Student: The target is CmoB, the tRNA 5-methoxyuridine(34)/uridine 5-oxyacetic acid(34) synthase from Cellvibrionales, or possibly one domain of it: MGVLYHRKSPLEHLQQLYNLLRPGGQIVLETLIVEGSNRYSIVPQGRYAKMRNVWFIPSVKTLISWLSRVGFIGVRLVDVSITSNGEQRKTNWMRYQSLEDFIMTDGSGRTLEGYPPPTRGVFIAEVPSQRSK

The starting design is an 85-residue minibinder: QSEEEREARIREAARRVIRLARKVAEAEEEEDDEDEEAREELQQEMLEAARELFRLLNPKGDFNSFTLVIFLDDGYIFSFELFSH

Modelled complex:
Amino acid sequence: MGVLYHRKSPLEHLQQLYNLLRPGGQIVLETLIVEGSNRYSIVPQGRYAKMRNVWFIPSVKTLISWLSRVGFIGVRLVDVSITSNGEQRKTNWMRYQSLEDFIMTDGSGRTLEGYPPPTRGVFIAEVPSQRSK
Amino acid sequence: QSEEEREARIREAARRVIRLARKVAEAEEEEDDEDEEAREELQQEMLEAARELFRLLNPKGDFNSFTLVIFLDDGYIFSFELFSH
Repeated sequence: MGVLYHRKSPLEHLQQLYNLLRPGGQIVLETLIVEGSNRYSIVPQGRYAKMRNVWFIPSVKTLISWLSRVGFIGVRLVDVSITSNGEQRKTNWMRYQSLEDFIMTDGSGRTLEGYPPPTRGVFIAEVPSQRSK
Repeated sequence: QSEEEREARIREAARRVIRLARKVAEAEEEEDDEDEEAREELQQEMLEAARELFRLLNPKGDFNSFTLVIFLDDGYIFSFELFSH
């Protein structure tokens, strides 16, 4: 399905989202992010939290940059949630398995594959009311 | 105060929209007809939440119509055409 971190070309995916909206249209985008103040992305070598086909999980700054590069304005992060904080979100992989099936039990919060814990961000962005030609 | 309060209200409205959209998506995966009334109620709550978020994002209220699209991290997409009174 059209999930950003399952896309081999995340910029192309974001461009497609941009093209779905009329001028002045707005999005609410929920997706996986990684912690950190830098612009970067992890690229899992195999599975991430036992999920297959995870290609890019961007930092907040990286995703904001990607959204801006495809033409969105007013891009902002409005919420962050971390699965390891005792809150569970229903997802396909969480629906059938316990948290210990994805996360190390050593207190680090890292995935069994050694990656940062699953963290979700909610972003709001807008397509300009008048597109430049 | 008003800018920070408005941003907090936007955050809460966005959380509510995402939560309700996920519940609607989960209800659509159910094949139980007796849940139709509950599903319709969830959809109405989601529409109310989307209207609240739209109002917070567009405080002037000058638009005749507006498009809001919600993308969930599991691939569900919801699109709303919102109209001024």

How does it sit?

Tutor: All structures and binding changes here come from computation, not measurement. The binder's first strand pairs with a target strand, T67, V69 and F71 making backbone hydrogen bonds along target Q26, V28 and E30. Binder D73, just beyond, forms a salt bridge with target R120. The binder's helices lay I18 against target V122 and L57 against target I124.

Student: What does the substitution E29Q do to affinity?

Tutor: Nothing meaningful; predicted affinity holds steady. Removing this first-helix charge loses a salt bridge with target R95, which apparently contributes little. The starting design remains the template, our best so far.

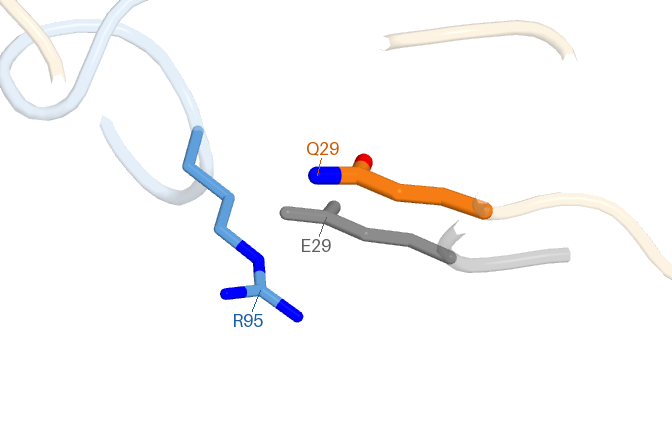
E29Q near target R95, with the old side chain gray, the new one orange and the target blue. The close-ups each come from a single predicted structure, whose polar contacts are dashed; the text follows the consensus of the predictions, so the two can differ.

Student: What would you expect from F66Q?

Tutor: Expect stronger binding, probably. On the first strand, phenylalanine rests against target G24, G25 and Q26. Glutamine keeps the G24 contact and hydrogen-bonds to the G25 backbone. Glycines leave backbone accessible, which may suit a polar partner. F66Q joins the template.

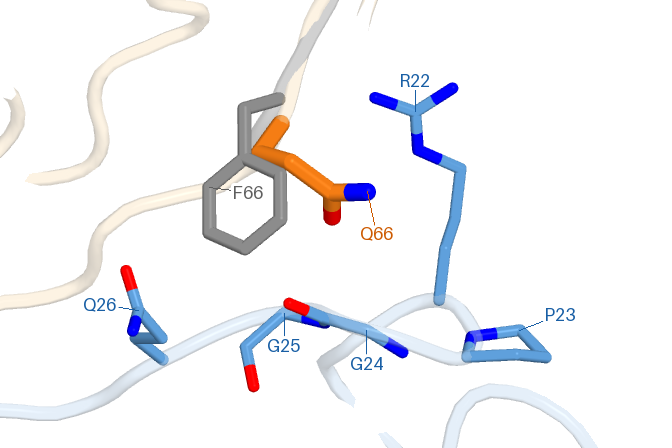
F66Q beside target G24, G25 and Q26.

Student: Is Y76H an upgrade?

Tutor: Yes, a predicted upgrade, and it is kept. Neither residue at this second-strand position holds a target contact, and elsewhere some packing against target V78 and L21 is lost, so the contacts don't explain the gain.

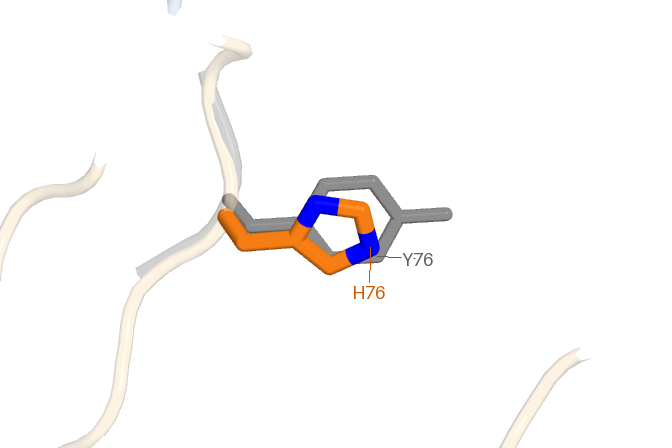
Y76H, with no target residue near enough to draw.

Student: Is the A27I variant a stronger binder than the template?

Tutor: No, it is modelled as equivalent and set aside. Neither alanine nor the larger isoleucine engages the target from this spot on the first helix.

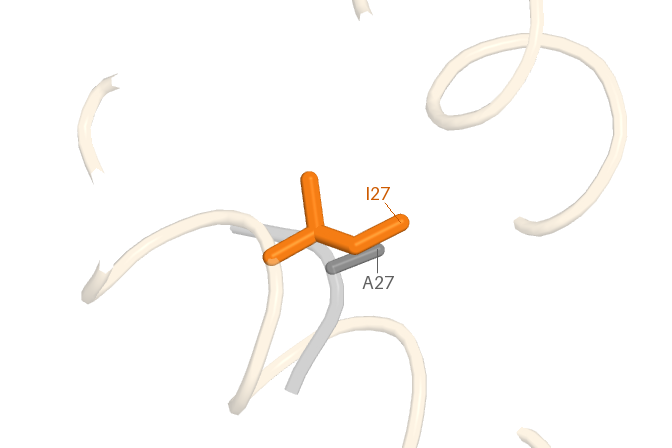
A27I, with no target residue in range.

Student: What do I10T, S65R and E81M together do to affinity?

Tutor: Predicted affinity hardly moves, so the template stays. Before and after, binder position 10 only grazes target R76 and I124, and position 65 target R22. Methionine at 81 gives up a salt bridge with that arginine, while binder R11 gains contact with target V78. Opposing effects could be hidden here.

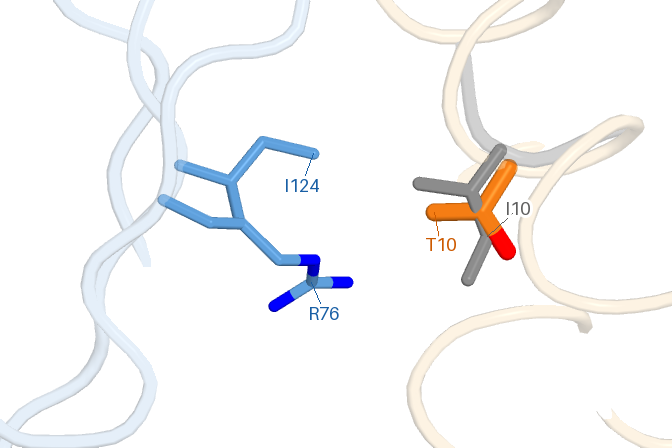
I10T near target R76 and I124.

Student: What should I expect from R11M?

Tutor: Expect roughly unchanged binding, and the same template. Methionine on the first helix settles against target V78, which arginine only brushes. That hydrophobic match may be offset as binder L57 leaves target I124 and binder N58 loses its hydrogen bond to target Q26.

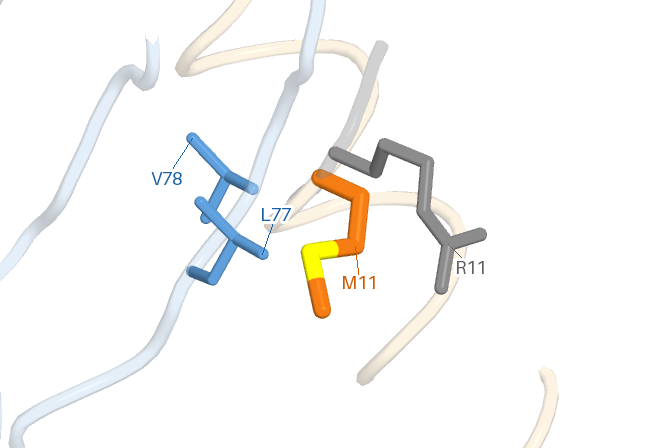
R11M beside target L77 and V78.

Student: Is L72Y an upgrade?

Tutor: No, a predicted downgrade, and it is dropped. Leucine on the first strand scarcely reaches target E30, whereas tyrosine contacts target V3, L4, H13 and L29, hydrogen-bonding to H13 and the L4 backbone. But neighbouring binder F71 comes away from target L17, L20 and I27, and that hydrophobic packing may be worth more.

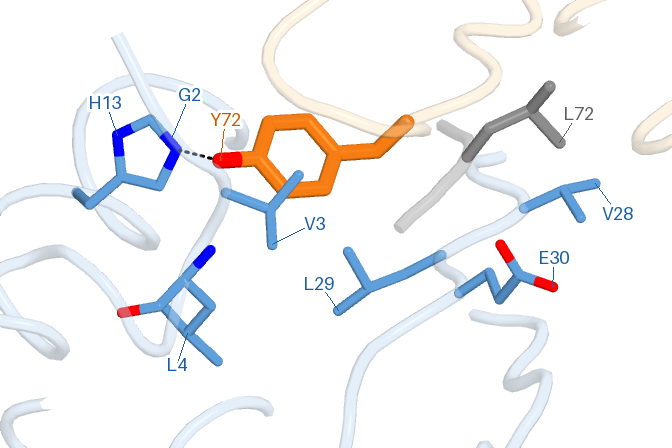
L72Y among target V3, L4, H13, L29 and E30.

Student: Does R11I bind more strongly than the template?

Tutor: No, computed binding is equivalent, so arginine stays. Like methionine, isoleucine lies against target V78, with the same losses at binder L57 and N58. Hydrophobic packing here seems to bring no net benefit.

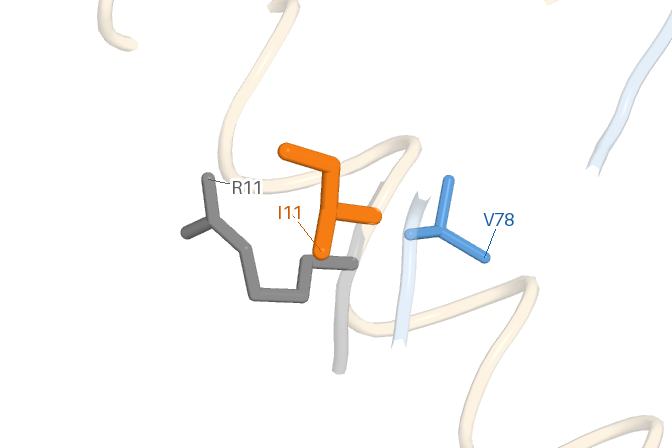
R11I beside target V78.

Student: What do the binder substitutions A27I, E30A and F71V do to affinity?

Tutor: They raise predicted affinity, and all enter the template. Binder positions 27 and 30 have no lasting target contact either way. The smaller valine lets go of target L20 but retains L17, I27, L29 and the backbone pairing, while binder T67 regains target L21. Valine generally suits strands, but although A27I alone is neutral, this round cannot assign the credit.

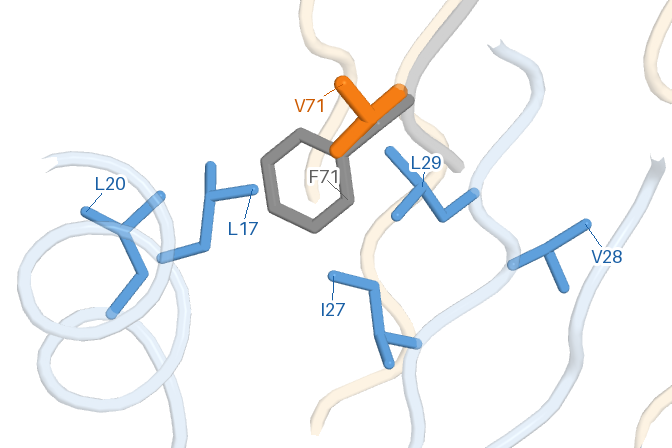
F71V against target L17, L20, I27 and L29.

Student: What would you expect if L53M were applied?

Tutor: Expect much the same binding, so it isn't kept. On the second helix, methionine turns a glancing contact with target V28 into real packing, but binder I70 loses its own hold on V28. It may be an even trade.

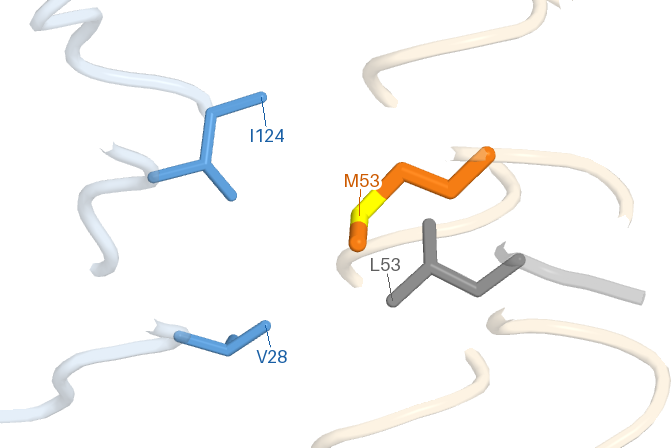
L53M near target V28 and I124.

Student: Does T67Y count as an upgrade?

Tutor: No, a modelled downgrade; threonine stays. Tyrosine preserves the strand pairing but leans on target R22 where threonine hydrogen-bonds to it. Binder S65 also loses its bond to that arginine, and binder Q66 leaves target G24 and G25. The ring may be too bulky for this polar network.

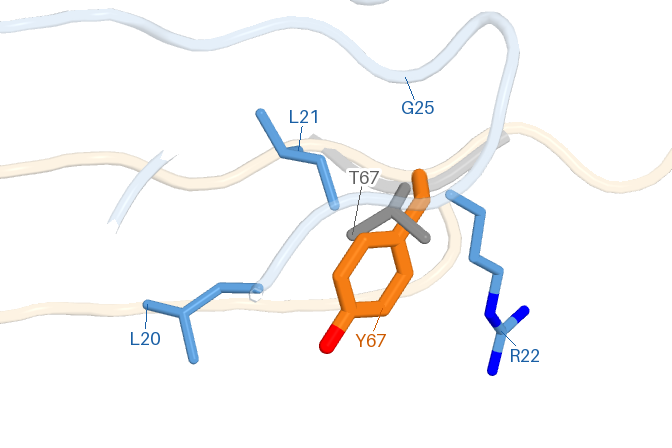
T67Y beside target L21, R22 and G25.

Student: Is the I77W variant a stronger binder?

Tutor: No, it is predicted to be equivalent, leaving the template alone. Both residues reach target L20 from the second strand. Tryptophan adds target M1, but a chain end may be too mobile to offer much.

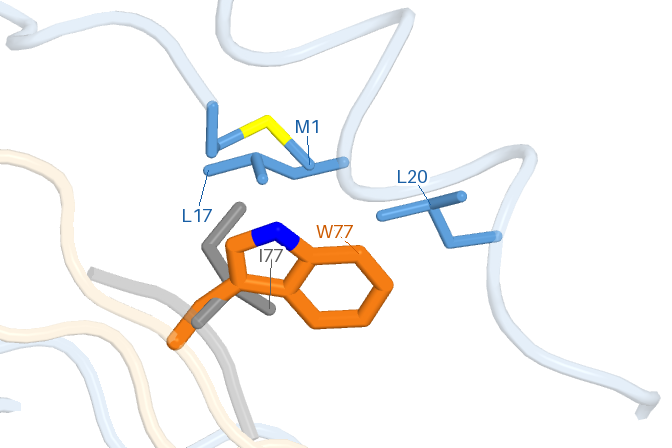
I77W near target M1, L17 and L20.

Student: How do A8R, D74N and H85N affect affinity?

Tutor: They lower predicted affinity and are discarded. Binder positions 8 and 85 stay off the target, and loop residue 74 merely skims target V3, now also K90. Elsewhere, binder Q66 loses its glycine contacts and binder E81 its salt bridge with target R22. Those losses may matter, but cannot be traced to one substitution.

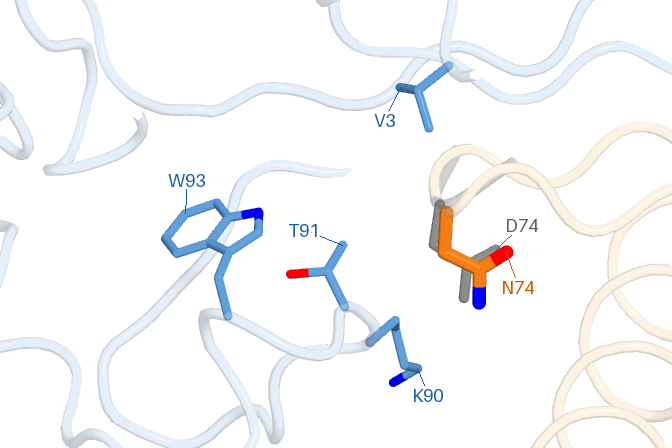
D74N near target V3 and K90.

Student: What would you expect with L72E?

Tutor: Expect far weaker binding; leucine stays. Glutamate presses against target V3, E30 and T31, the binder shifts, and hydrogen bonds to target Q26 and R22 disappear. Repulsion from target E30 may contribute. As with tyrosine, more contact here seems to cost contacts elsewhere.

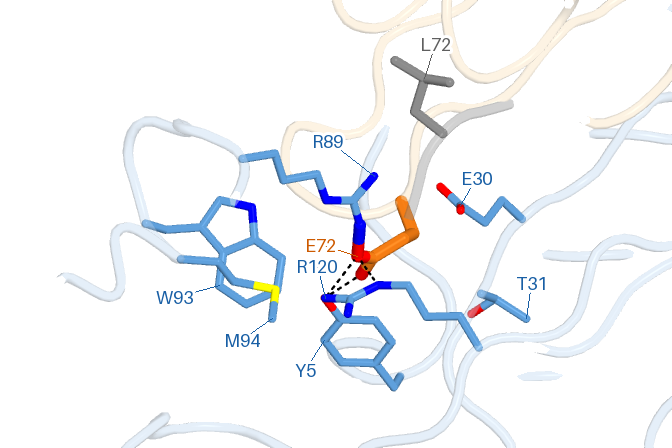
L72E near target Y5, E30, T31 and R120.

Student: Are T67L, V69A and D73V together an upgrade?

Tutor: No, a computed downgrade, so none is kept. Their backbone hydrogen bonds survive, but each side chain gives something up: leucine the hydrogen bond to target R22, alanine the packing against target L21, and valine the salt bridge with target R120. Any of these could contribute.

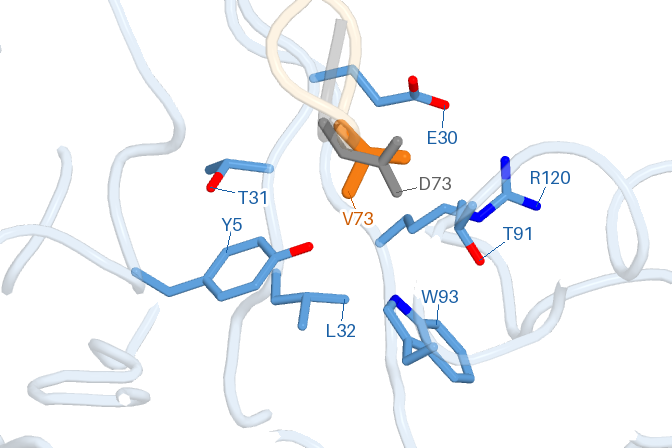
D73V among target Y5, E30, T31, L32 and R120.

Student: Is L57F stronger than the template?

Tutor: No, it is predicted to be weaker and is left out. Leucine on the second helix sits against target Q26 and I124. Phenylalanine trades Q26 for target R76, and binder N58 and S65 lose their hydrogen bonds to the target. The larger ring may fit only by displacing other parts of the binder.

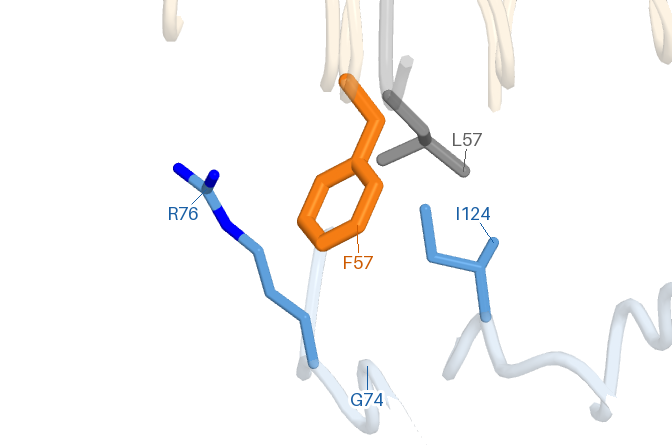
L57F near target R76 and I124, with the old binder overlaid on the new pose.

Student: What do T67L, D73V and D74G do to affinity?

Tutor: They lower predicted affinity sharply, so the template stands. Binder position 67 loses its backbone pairing with target Q26, and position 73 its bonds to target Y5, E30 and R120. Position 74 remains peripheral. Both ends of the pairing come loose, perhaps helped by glycine's flexibility, though no round isolates D74G.

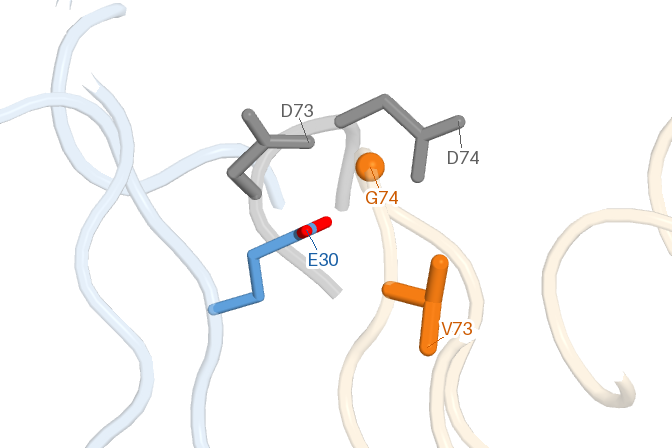
D73V and D74G near target E30, with the old binder overlaid on the new pose.

Student: What would you expect from F63K?

Tutor: Expect roughly unchanged binding, with no change of template. Neither the ring nor the charged lysine makes a lasting target contact from this loop.

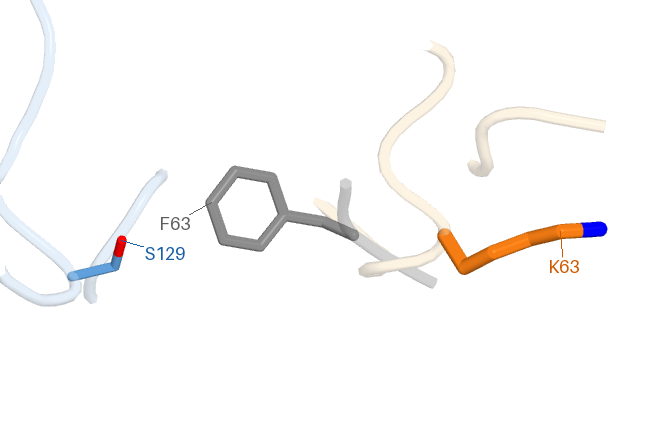
F63K near target S129.

Student: Is E81Y an upgrade?

Tutor: No, more of a predicted sidegrade, and it isn't adopted. On the second strand, tyrosine replaces the salt bridge to target R22 with a hydrogen bond and packing, while binder S65 loses its bond there. The exchanges may roughly cancel.

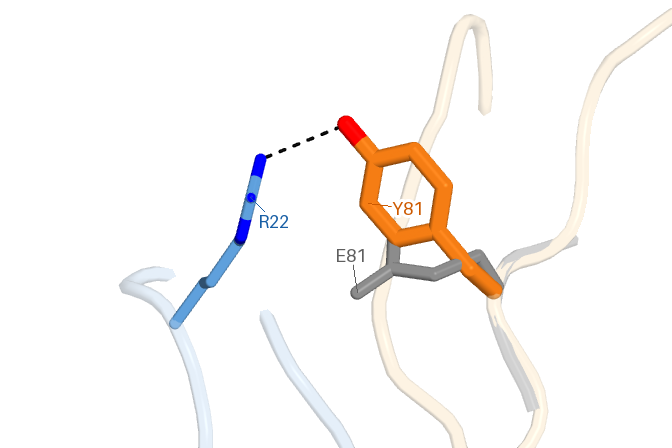
E81Y beside target R22.

Student: Which design is best overall?

Tutor: The one carrying A27I, E30A, F66Q, F71V and Y76H. It is predicted to bind far better than the start, with a confidently modelled interface: QSEEEREARIREAARRVIRLARKVAEIEEAEDDEDEEAREELQQEMLEAARELFRLLNPKGDFNSQTLVIVLDDGHIFSFELFSH

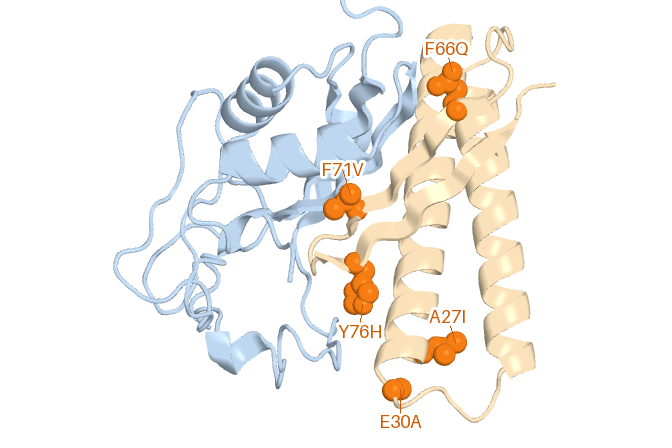
The final complex, with the target pale blue, the binder pale orange and side chains that differ from the start as orange spheres.

Student: So what does this target want from a binder?

Tutor: The predictions favor a strand paired along target Q26 to E30, with compact hydrophobic side chains: binder V69 against target L21, and V71 against target L17, I27 and L29. They favor polar residues at its ends, with binder Q66 bonding to the target G25 backbone, T67 to target R22 and D73 to target R120. Of these, only positions 66 and 67 are tested singly. The helices add salt bridges to target R76, D79 and E30, and leucine is preferred over phenylalanine at binder position 57, beside target Q26 and I124.

The predictions are indifferent to extra hydrophobic contact from binder positions 11, 53 and 77. They disfavor tyrosine at 67, tyrosine or glutamate at 72, and combinations that strip polar side chains from both ends of the paired strand.